Side-chain changes in a nanobody directed at a DUF1269 domain-containing protein

A glutamate projects from a helix of the target, a DUF1269 domain-containing protein, at the edge of a nonpolar patch of valine and leucine. A cluster of aspartates completes the site.

Target sequence: MVKVGPVEVIVCVFPQHAISQRVVEALRDAVQYGGVALIDVVLVSRKDPDSVMVTDLDDGLGPEWSELIIDPRPMILLSEADLNLVVQFVRSEETALVAVIEHRWARMLLQEVEHANGFTPLHARIPHDVTVRAFQADETAAS

Starting nanobody (VHH): QVQLVESGGGLVQPGRSLRLSCAASGYVSRLWNSAWYRQAPGKQRELVASIVLENIINYADSVKGRFTISRDNGKNTVYLQMNSLKPEDTAVYYCNVRSKKYWGQGTQVTVSS

Structure prediction before any mutation:
Amino acid sequence: MVKVGPVEVIVCVFPQHAISQRVVEALRDAVQYGGVALIDVVLVSRKDPDSVMVTDLDDGLGPEWSELIIDPRPMILLSEADLNLVVQFVRSEETALVAVIEHRWARMLLQEVEHANGFTPLHARIPHDVTVRAFQADETAAS
Amino acid sequence: QVQLVESGGGLVQPGRSLRLSCAASGYVSRLWNSAWYRQAPGKQRELVASIVLENIINYADSVKGRFTISRDNGKNTVYLQMNSLKPEDTAVYYCNVRSKKYWGQGTQVTVSS
């Protein structure tokens, strides 16, 4: 019986090739305290318009990334089509961090929903920027 | 561990075509970065064509319009279609995957009358 929670792909683009230590630490904290597991990491870098590089765990991302992925899944969830979309956001001298995250906190909830003969007809995600704009609009209307 | 076997080289007359194949075996998921290099006697190894994520393709200027790189994910195989071959294309052709991490043994291409 495969027990896995919902999986999310998050893409962050940075104006330099190195990923800051603070970003790595934020992911470490999410894994340690946030009820998530980091399943996979891929870096997409562009040196110039014609020079793109994809680096993953098999290419040796370094110990800071390998230590974060302590329970890797045998399934490969990122497709070439997914990464081709990411490439479109990456300009020269930029790097995208592509993180595949399992929401482990939801695993137990969904198991108990199934145990109770329930089902989950809706799972929706509201993007961060949409949420921020909604809160800002609400504050303006309340004034 | 990835093992690469090139094939399809040979002796051909100018203007003819060859298709090189590079079959990958072993642990082969995620062959995102693949390339063909070539090395003529007494010269440095040079990039001929590269393919990243099936869609990001680059060619050396000397082969643009004549050579085509492609990949068949179902067969874990990278191809180089070489049309309108010239004597200056004579070289040992090497398959490379994973950004220079894995190399084949090479296959000889000789273009001469």
């Amino acid at each position: 019986m495969v027990k896995v929670g919902p999986v999310e792909v998050i893409v962050c683009v940075f104006p330099q090739h190195a990923i800051s230590q603070r970003v790595v630490e934020a992911l470490r904290d999410a894994v340690q305290y946030g009820g998530v597991a980091l399943i996979d990491v891929v870096l997409v870098s562009r040196k110039d318009p014609d020079s793109v590089m994809v680096t993953d765990l098999d290419d040796g991302l370094g110990p800071e990334w390998s230590e974060l992925i302590i329970d890797p899944r045998p399934m490969i969830l990122l497709s070439e089509a997914d990464l081709n979309l990411v490439v479109q956001f990456v300009r020269s001298e930029e790097t995208a961090l592509v993180a595949v995250i399992e929401h482990r906190w939801a695993r137990m909830l969904l198991q108990e929903v199934e145990h109770a003969n329930g089902f989950t007809p809706l799972h929706a995600r509201i993007p961060h920027d949409v949420t921020v704009r909604a809160f800002q609009a609400d504050e303006t209307a309340a004034s | 561990q990835v093992q690469l076997v090139e094939s399809g080289g040979g002796l051909v007359q100018p203007g003819r075509s060859l298709r090189l194949s590079c079959a990958a075996s072993g642990y082969v998921s995620r062959l995102w970065n693949s390339a063909w290099y070539r090395q003529a006697p007494g010269k440095q190894r040079e990039l001929v064509a590269s393919i990243v994520l099936e869609n990001i393709i680059n060619y050396a200027d000397s082969v643009k319009g004549r050579f085509t790189i492609s990949r068949d994910n179902g067969k874990n195989t990278v191809y180089l279609q070489m049309n309108s071959l010239k004597p200056e294309d004579t070289a040992v052709y090497y398959c490379n995957v994973r950004s220079k991490k894995y190399w084949g043994q090479g296959t000889q291409v000789t273009v001469s009358s």

All structures and all shifts in binding described here come from calculation, not experiment. Numbering is sequential along each chain and follows no antibody scheme. Target residues are always labelled as such; the rest belong to the binder.

The glutamate is target E80, which in the starting model pairs with framework R71. CDR1 and CDR2 cover the nonpolar patch, while R30 in CDR1 and R98 in CDR3 meet the aspartates. This design is the current lead at the outset.

Round 1. Y27R/R98S changes a CDR1 tyrosine resting on target D58 and a CDR3 arginine salt-bridged to target D56, D58 and D59. Predicted binding is essentially unchanged, and the current lead stays. R27 forms a salt bridge with target D58, while S98 merely contacts target D59. The new charge pair may offset those lost.

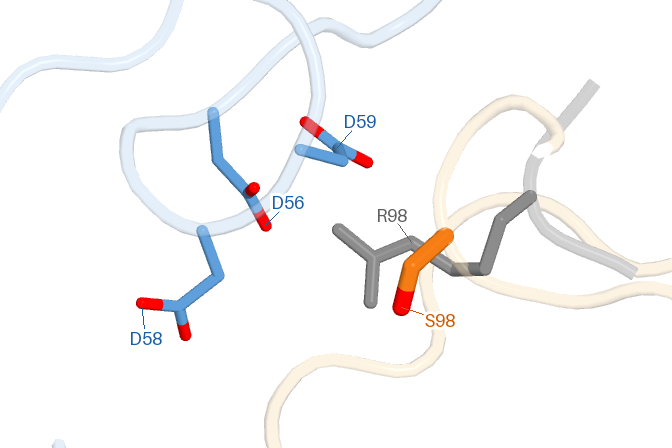
R98S beside target D56, D58 and D59, with the old side chain gray, the new one orange and target residues blue. In every panel, a dashed line is a polar contact in that particular model; the text goes by what most predictions agree on, which may be fewer bonds.

Round 2. N55T/I56F alters CDR2, where N55 grazes target N84 and I56 lies against target V52 and V87. The pair is favored by the calculation and becomes the current lead. T55 remains marginal, whereas F56 keeps the valine contacts and also reaches target D50. The larger ring plausibly covers more nonpolar surface, although neither change is tested alone.

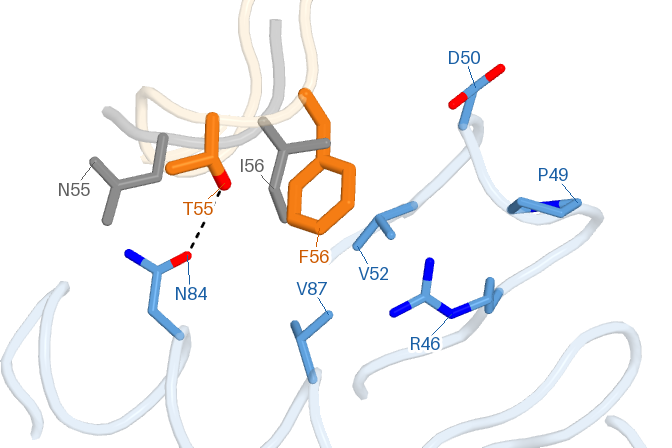
N55T/I56F with target D50, V52, N84 and V87.

Round 3. V52K/F56M replaces a CDR2 valine touching target V52 and the phenylalanine on target D50, V52 and V87. The variant is predicted to bind far worse and is dropped. The model finds no reliable placement for it, so new contacts cannot be assigned. Burying a charged lysine against valine is a likely cost, and losing the ring may add to it.

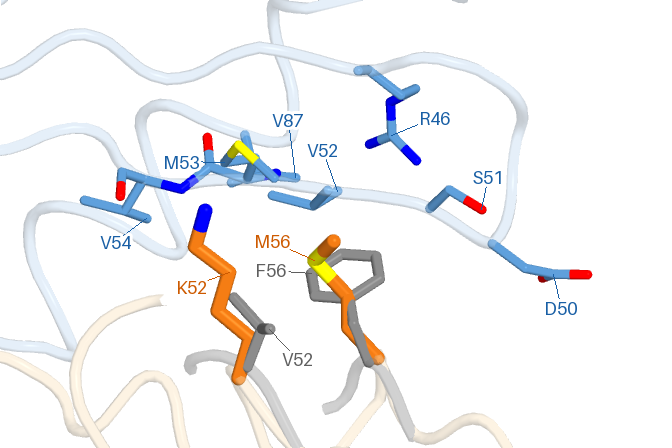
V52K/F56M overlaid on the earlier design's pose, near target D50, V52, V54 and V87.

Round 4. In N33E/L53E, the CDR1 asparagine being replaced contacts target V54 and hydrogen-bonds to its backbone. The CDR2 leucine sits on target V54, E80 and L83, with a backbone hydrogen bond to target N84. Predicted binding is much weaker, and the current lead is retained. No dependable complex emerges. A carboxylate at position 53 would face both nonpolar side chains and target E80, probably a poor match, though E33 may contribute.

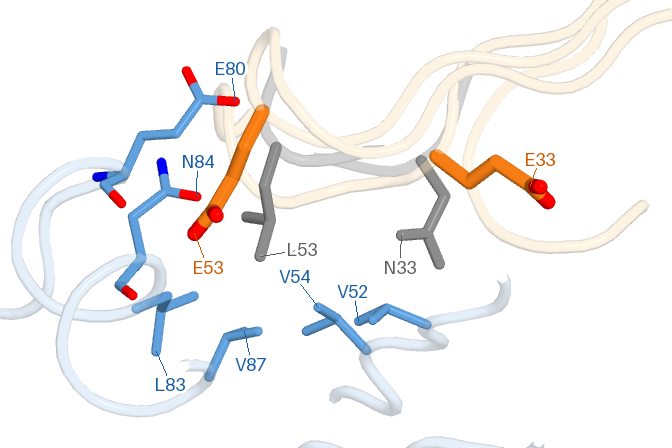
N33E/L53E superimposed on the earlier design's pose, with target V54, E80, L83 and N84.

Round 5. R30I/T55W exchanges the CDR1 arginine that pairs with target D40 and D56, along with the threonine at the fringe of target N84. The calculation strongly disfavors the variant, which is set aside. Its binding geometry is uncertain. Isoleucine cannot form the salt bridges, which may explain the loss, but the bulky tryptophan could also be hard to accommodate.

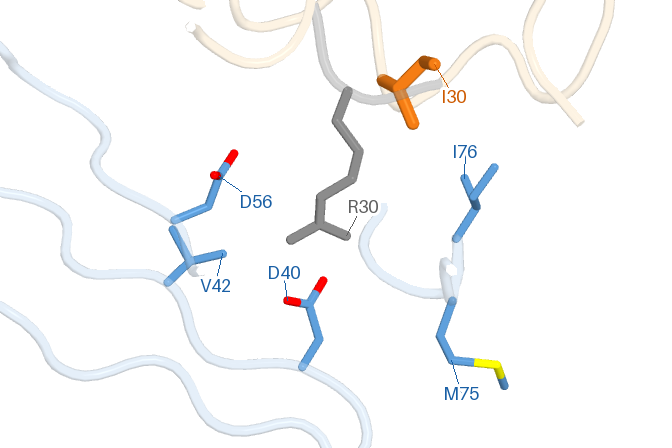
R30I among target D40, V42, D56 and I76.

Round 6. L53Y/F56L puts a ring in place of the leucine on target V54, E80 and L83, and removes the ring on target D50, V52 and V87. By the model, this design is far less likely to bind, and it is not kept. It cannot be positioned with confidence. Tyrosine may be too large for the leucine's space, and L56 may cover less surface than phenylalanine.

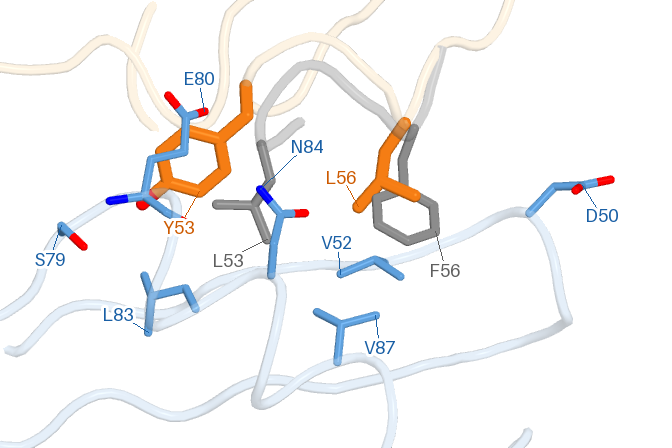
L53Y/F56L laid over the earlier design's pose, with target V52, E80, L83 and V87.

Round 7. Y27D/R30K changes Y27, which in the current lead lies against target P74, and R30, the partner of target D40 and D56. Predicted binding is about the same, so neither change is adopted. D27 makes no lasting contact, while K30 preserves the salt bridges. This suggests that positive charge is what matters at position 30 and that the tyrosine contributes little.

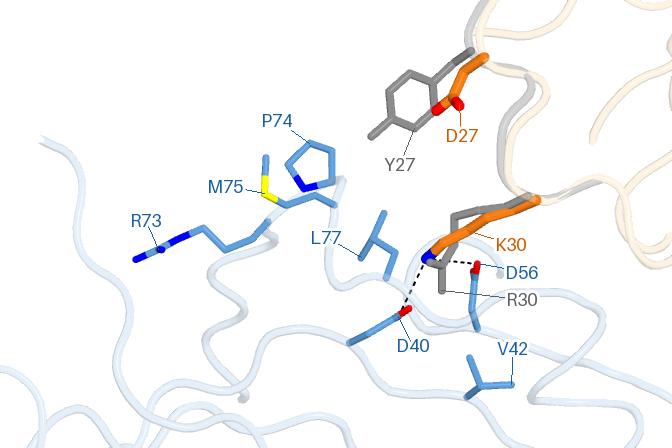
Y27D/R30K with target D40, D56 and P74.

Round 8. E54G/S99N removes a CDR2 glutamate that presses against target E80, making a backbone hydrogen bond but bringing like charges together. It also replaces a CDR3 serine that skims target M53 and V54. The variant is predicted to bind far better and becomes the current lead. G54 hardly meets target E80, which loses its contact with W32 and gains a salt bridge with K75. N99 lies against target M53 and hydrogen-bonds to the backbone of target V54. Relief of repulsion and the added bond to the strand may both help; their shares cannot be separated.

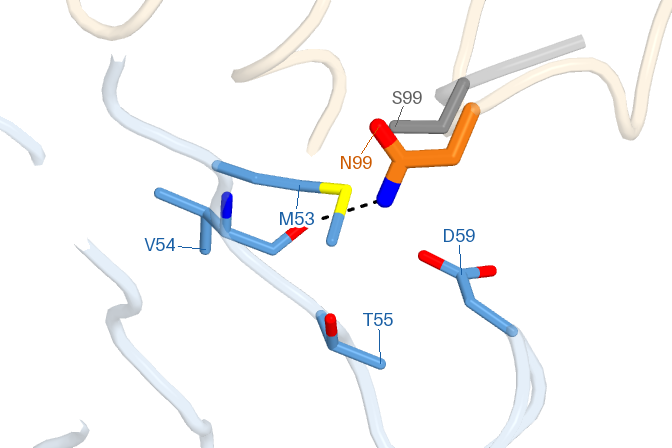
S99N alongside target M53, V54, T55 and D59.

Round 9. N33G/L53P replaces the asparagine bonded to the backbone of target V54 and the leucine contacting target V54, E80, L83 and N84. The pair is heavily disfavored by the calculation and is discarded. No trustworthy arrangement of the chains is found. Proline restricts the backbone and lacks an amide hydrogen, while glycine adds flexibility, so either could disturb the shape of its loop.

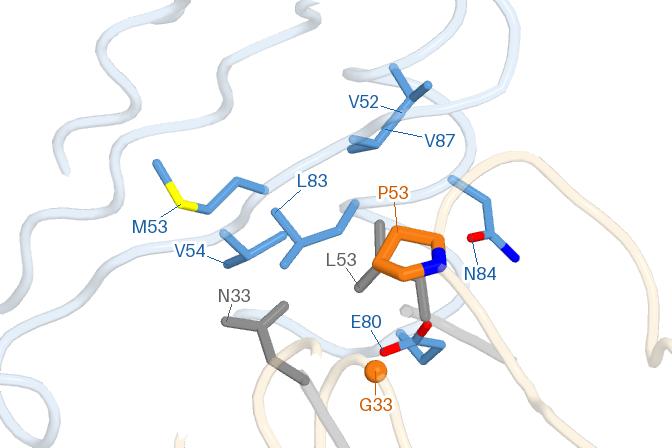
N33G/L53P with target V54, E80, L83 and N84.

Round 10. N33D/R98K again changes the asparagine on target V54, now together with the arginine salt-bridged to target D56 and D59. Predicted binding is stronger, making this the current lead. K98 keeps those bridges and also touches target D58. D33 gives up the backbone bond and sits near the like charge of target D59. Elsewhere, R30 gains a bridge to target D58, and W32 gains a hydrogen bond to target D56 and contact with target S79. W32 leaves target V42, and L53 leaves target E80. The contacts of D33 do not explain the gain, which may reflect resettling across the interface.

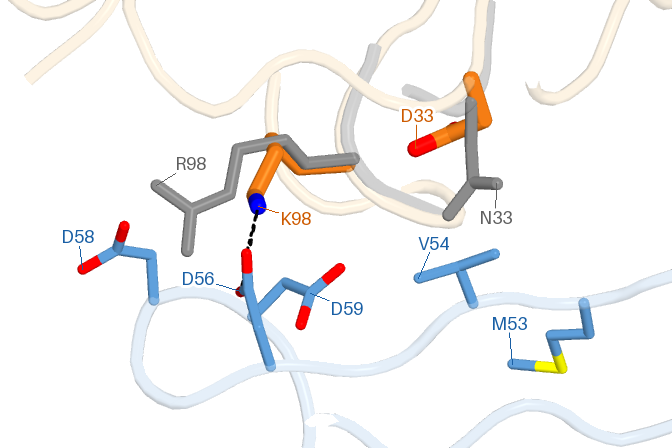
N33D/R98K near target V54, D56, D58 and D59.

Round 11. G54V/K98V substitutes valine for both the glycine just within reach of target E80 and the lysine paired with target D56 and D59. The model rates binding as much less likely, and the current lead stands. V54 of the binder only brushes target E80, and V98 has no stable partner. R30 also loses target D58, and W32 loses target S79. Removing a positive charge from the aspartate cluster is a plausible cause. R98S is tolerated in round 1, but there R27 supplies a replacement charge and position 33 is neutral. A cost from valine at position 54 remains possible.

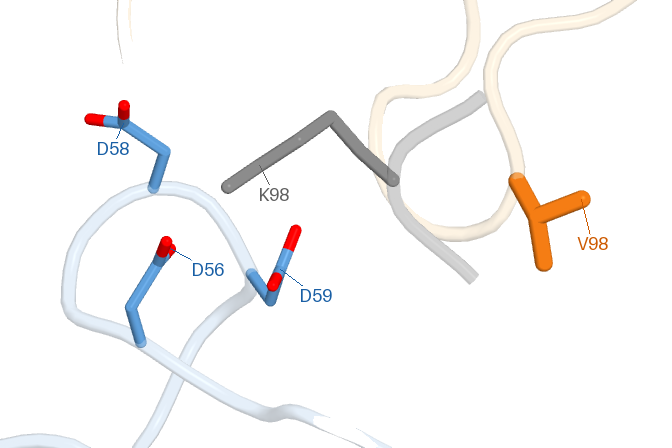
K98V facing target D56, D58 and D59.

Round 12. W32F/G54E changes the CDR1 tryptophan that spans target V54, S79, E80 and L83 and hydrogen-bonds to target D56, and restores glutamate beside target E80. The design is predicted to bind worse and is not carried forward. F32 retains most of the packing but loses target S79 and the hydrogen bond, and E54 again crowds the like charge of target E80. R30 loses its bridge to target D58 while bonding to the backbone of target L78. Both the missing indole NH and the renewed repulsion are likely costs.

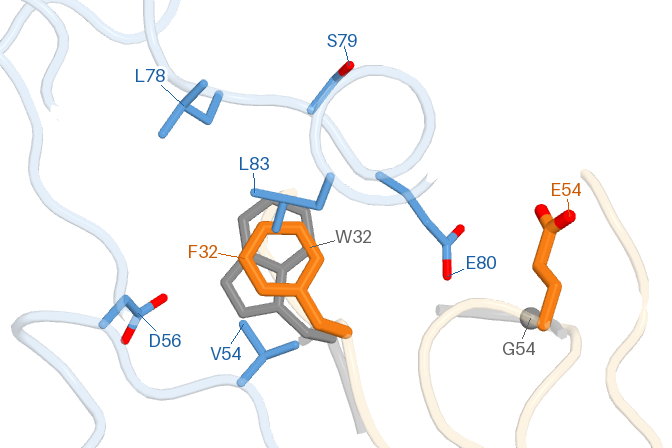
W32F/G54E with target V54, D56, S79, E80 and L83.

Round 13. W32L/L53V shrinks that tryptophan and the leucine on target V54, L83 and N84. Predicted binding is far weaker, leaving the current lead in place. L32 reaches only target V54 and L83, with no hydrogen bond to target D56. V53 keeps the leucine's contacts and adds target E80. The links from R30 to target D58 and from N99 to target D59 disappear. The contacts point more toward loss of the tryptophan than toward the valine, although the changes are not separated.

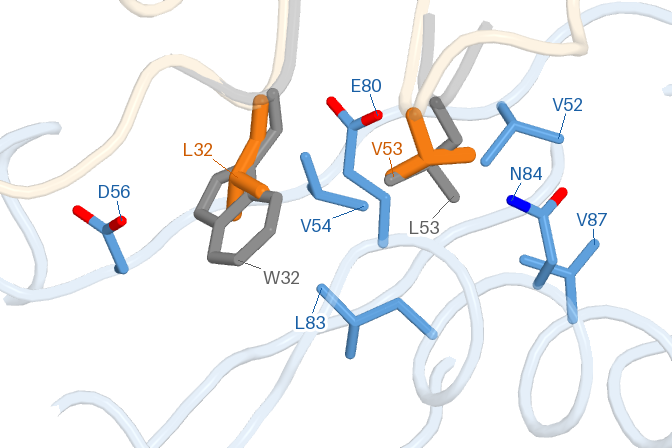
W32L/L53V against target V54, D56, E80, L83 and N84.

Round 14. L53V/F56R shortens the leucine on target V54, L83 and N84 and replaces the phenylalanine covering target V52 and V87. The calculation disfavors the pair by a wide margin, and it is not adopted. The model settles on no convincing complex. As in round 3, a charged side chain probably suits the target's valines poorly, though V53 may share the blame.

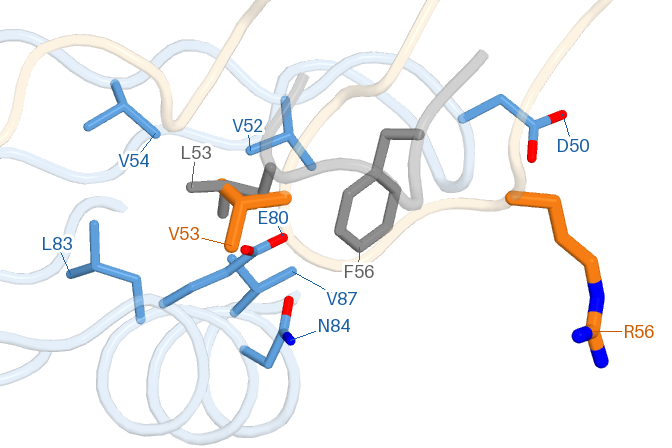
L53V/F56R placed on the earlier design's pose, with target V52, V54, L83 and V87.

Round 15. Y27R/L31H alters CDR1 where Y27 lightly touches target D58 and P74 and L31 grazes target E80. The calculation shows no clear preference, so the current lead is kept. Neither new side chain holds a steady contact, and R30 loses its bridge to target D58. Both positions appear peripheral, and that bridge seems dispensable.

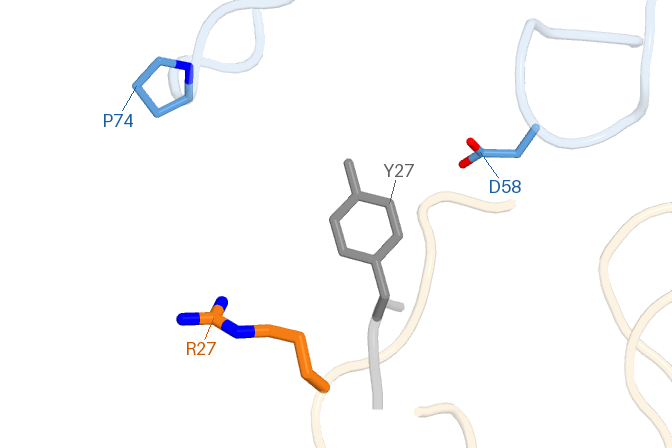
Y27R with target D58 and P74.

The best design overall comes from round 10. It carries N33D/E54G/N55T/I56F/R98K/S99N, has a confidently modelled interface, and is predicted to bind far better than the starting nanobody.

Final sequence: QVQLVESGGGLVQPGRSLRLSCAASGYVSRLWDSAWYRQAPGKQRELVASIVLGTFINYADSVKGRFTISRDNGKNTVYLQMNSLKPEDTAVYYCNVKNKKYWGQGTQVTVSS

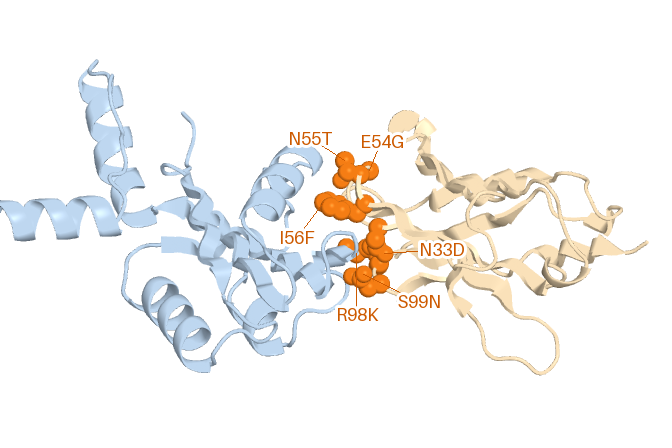
The final complex, with the target pale blue, the binder pale orange and side chains that differ from the start as orange spheres.

Because every change is made in a pair, preferences at single positions are inferences. The predictions favor a nonpolar core: tryptophan at 32, covering target V54 and L83 while bonding to target D56, leucine at 53, and valine at 52 with phenylalanine at 56 over the surface formed by target V52 and V87. They favor positive side chains at 30 and 98 facing the target's aspartates, with either lysine or arginine able to form the bridges. Glycine at 54 appears to suit the approach to target E80, and asparagine at 99 bonds to the target's strand. T55, which bonds to target N84 in the final model, and D33 are carried along without separate evidence of benefit, while positions 27 and 31 look permissive. The predictions argue against charges at 52, 53 or 56, other replacements of L53, a smaller residue at 32, an acid at 54, and uncompensated loss of positive charge at 30 or 98.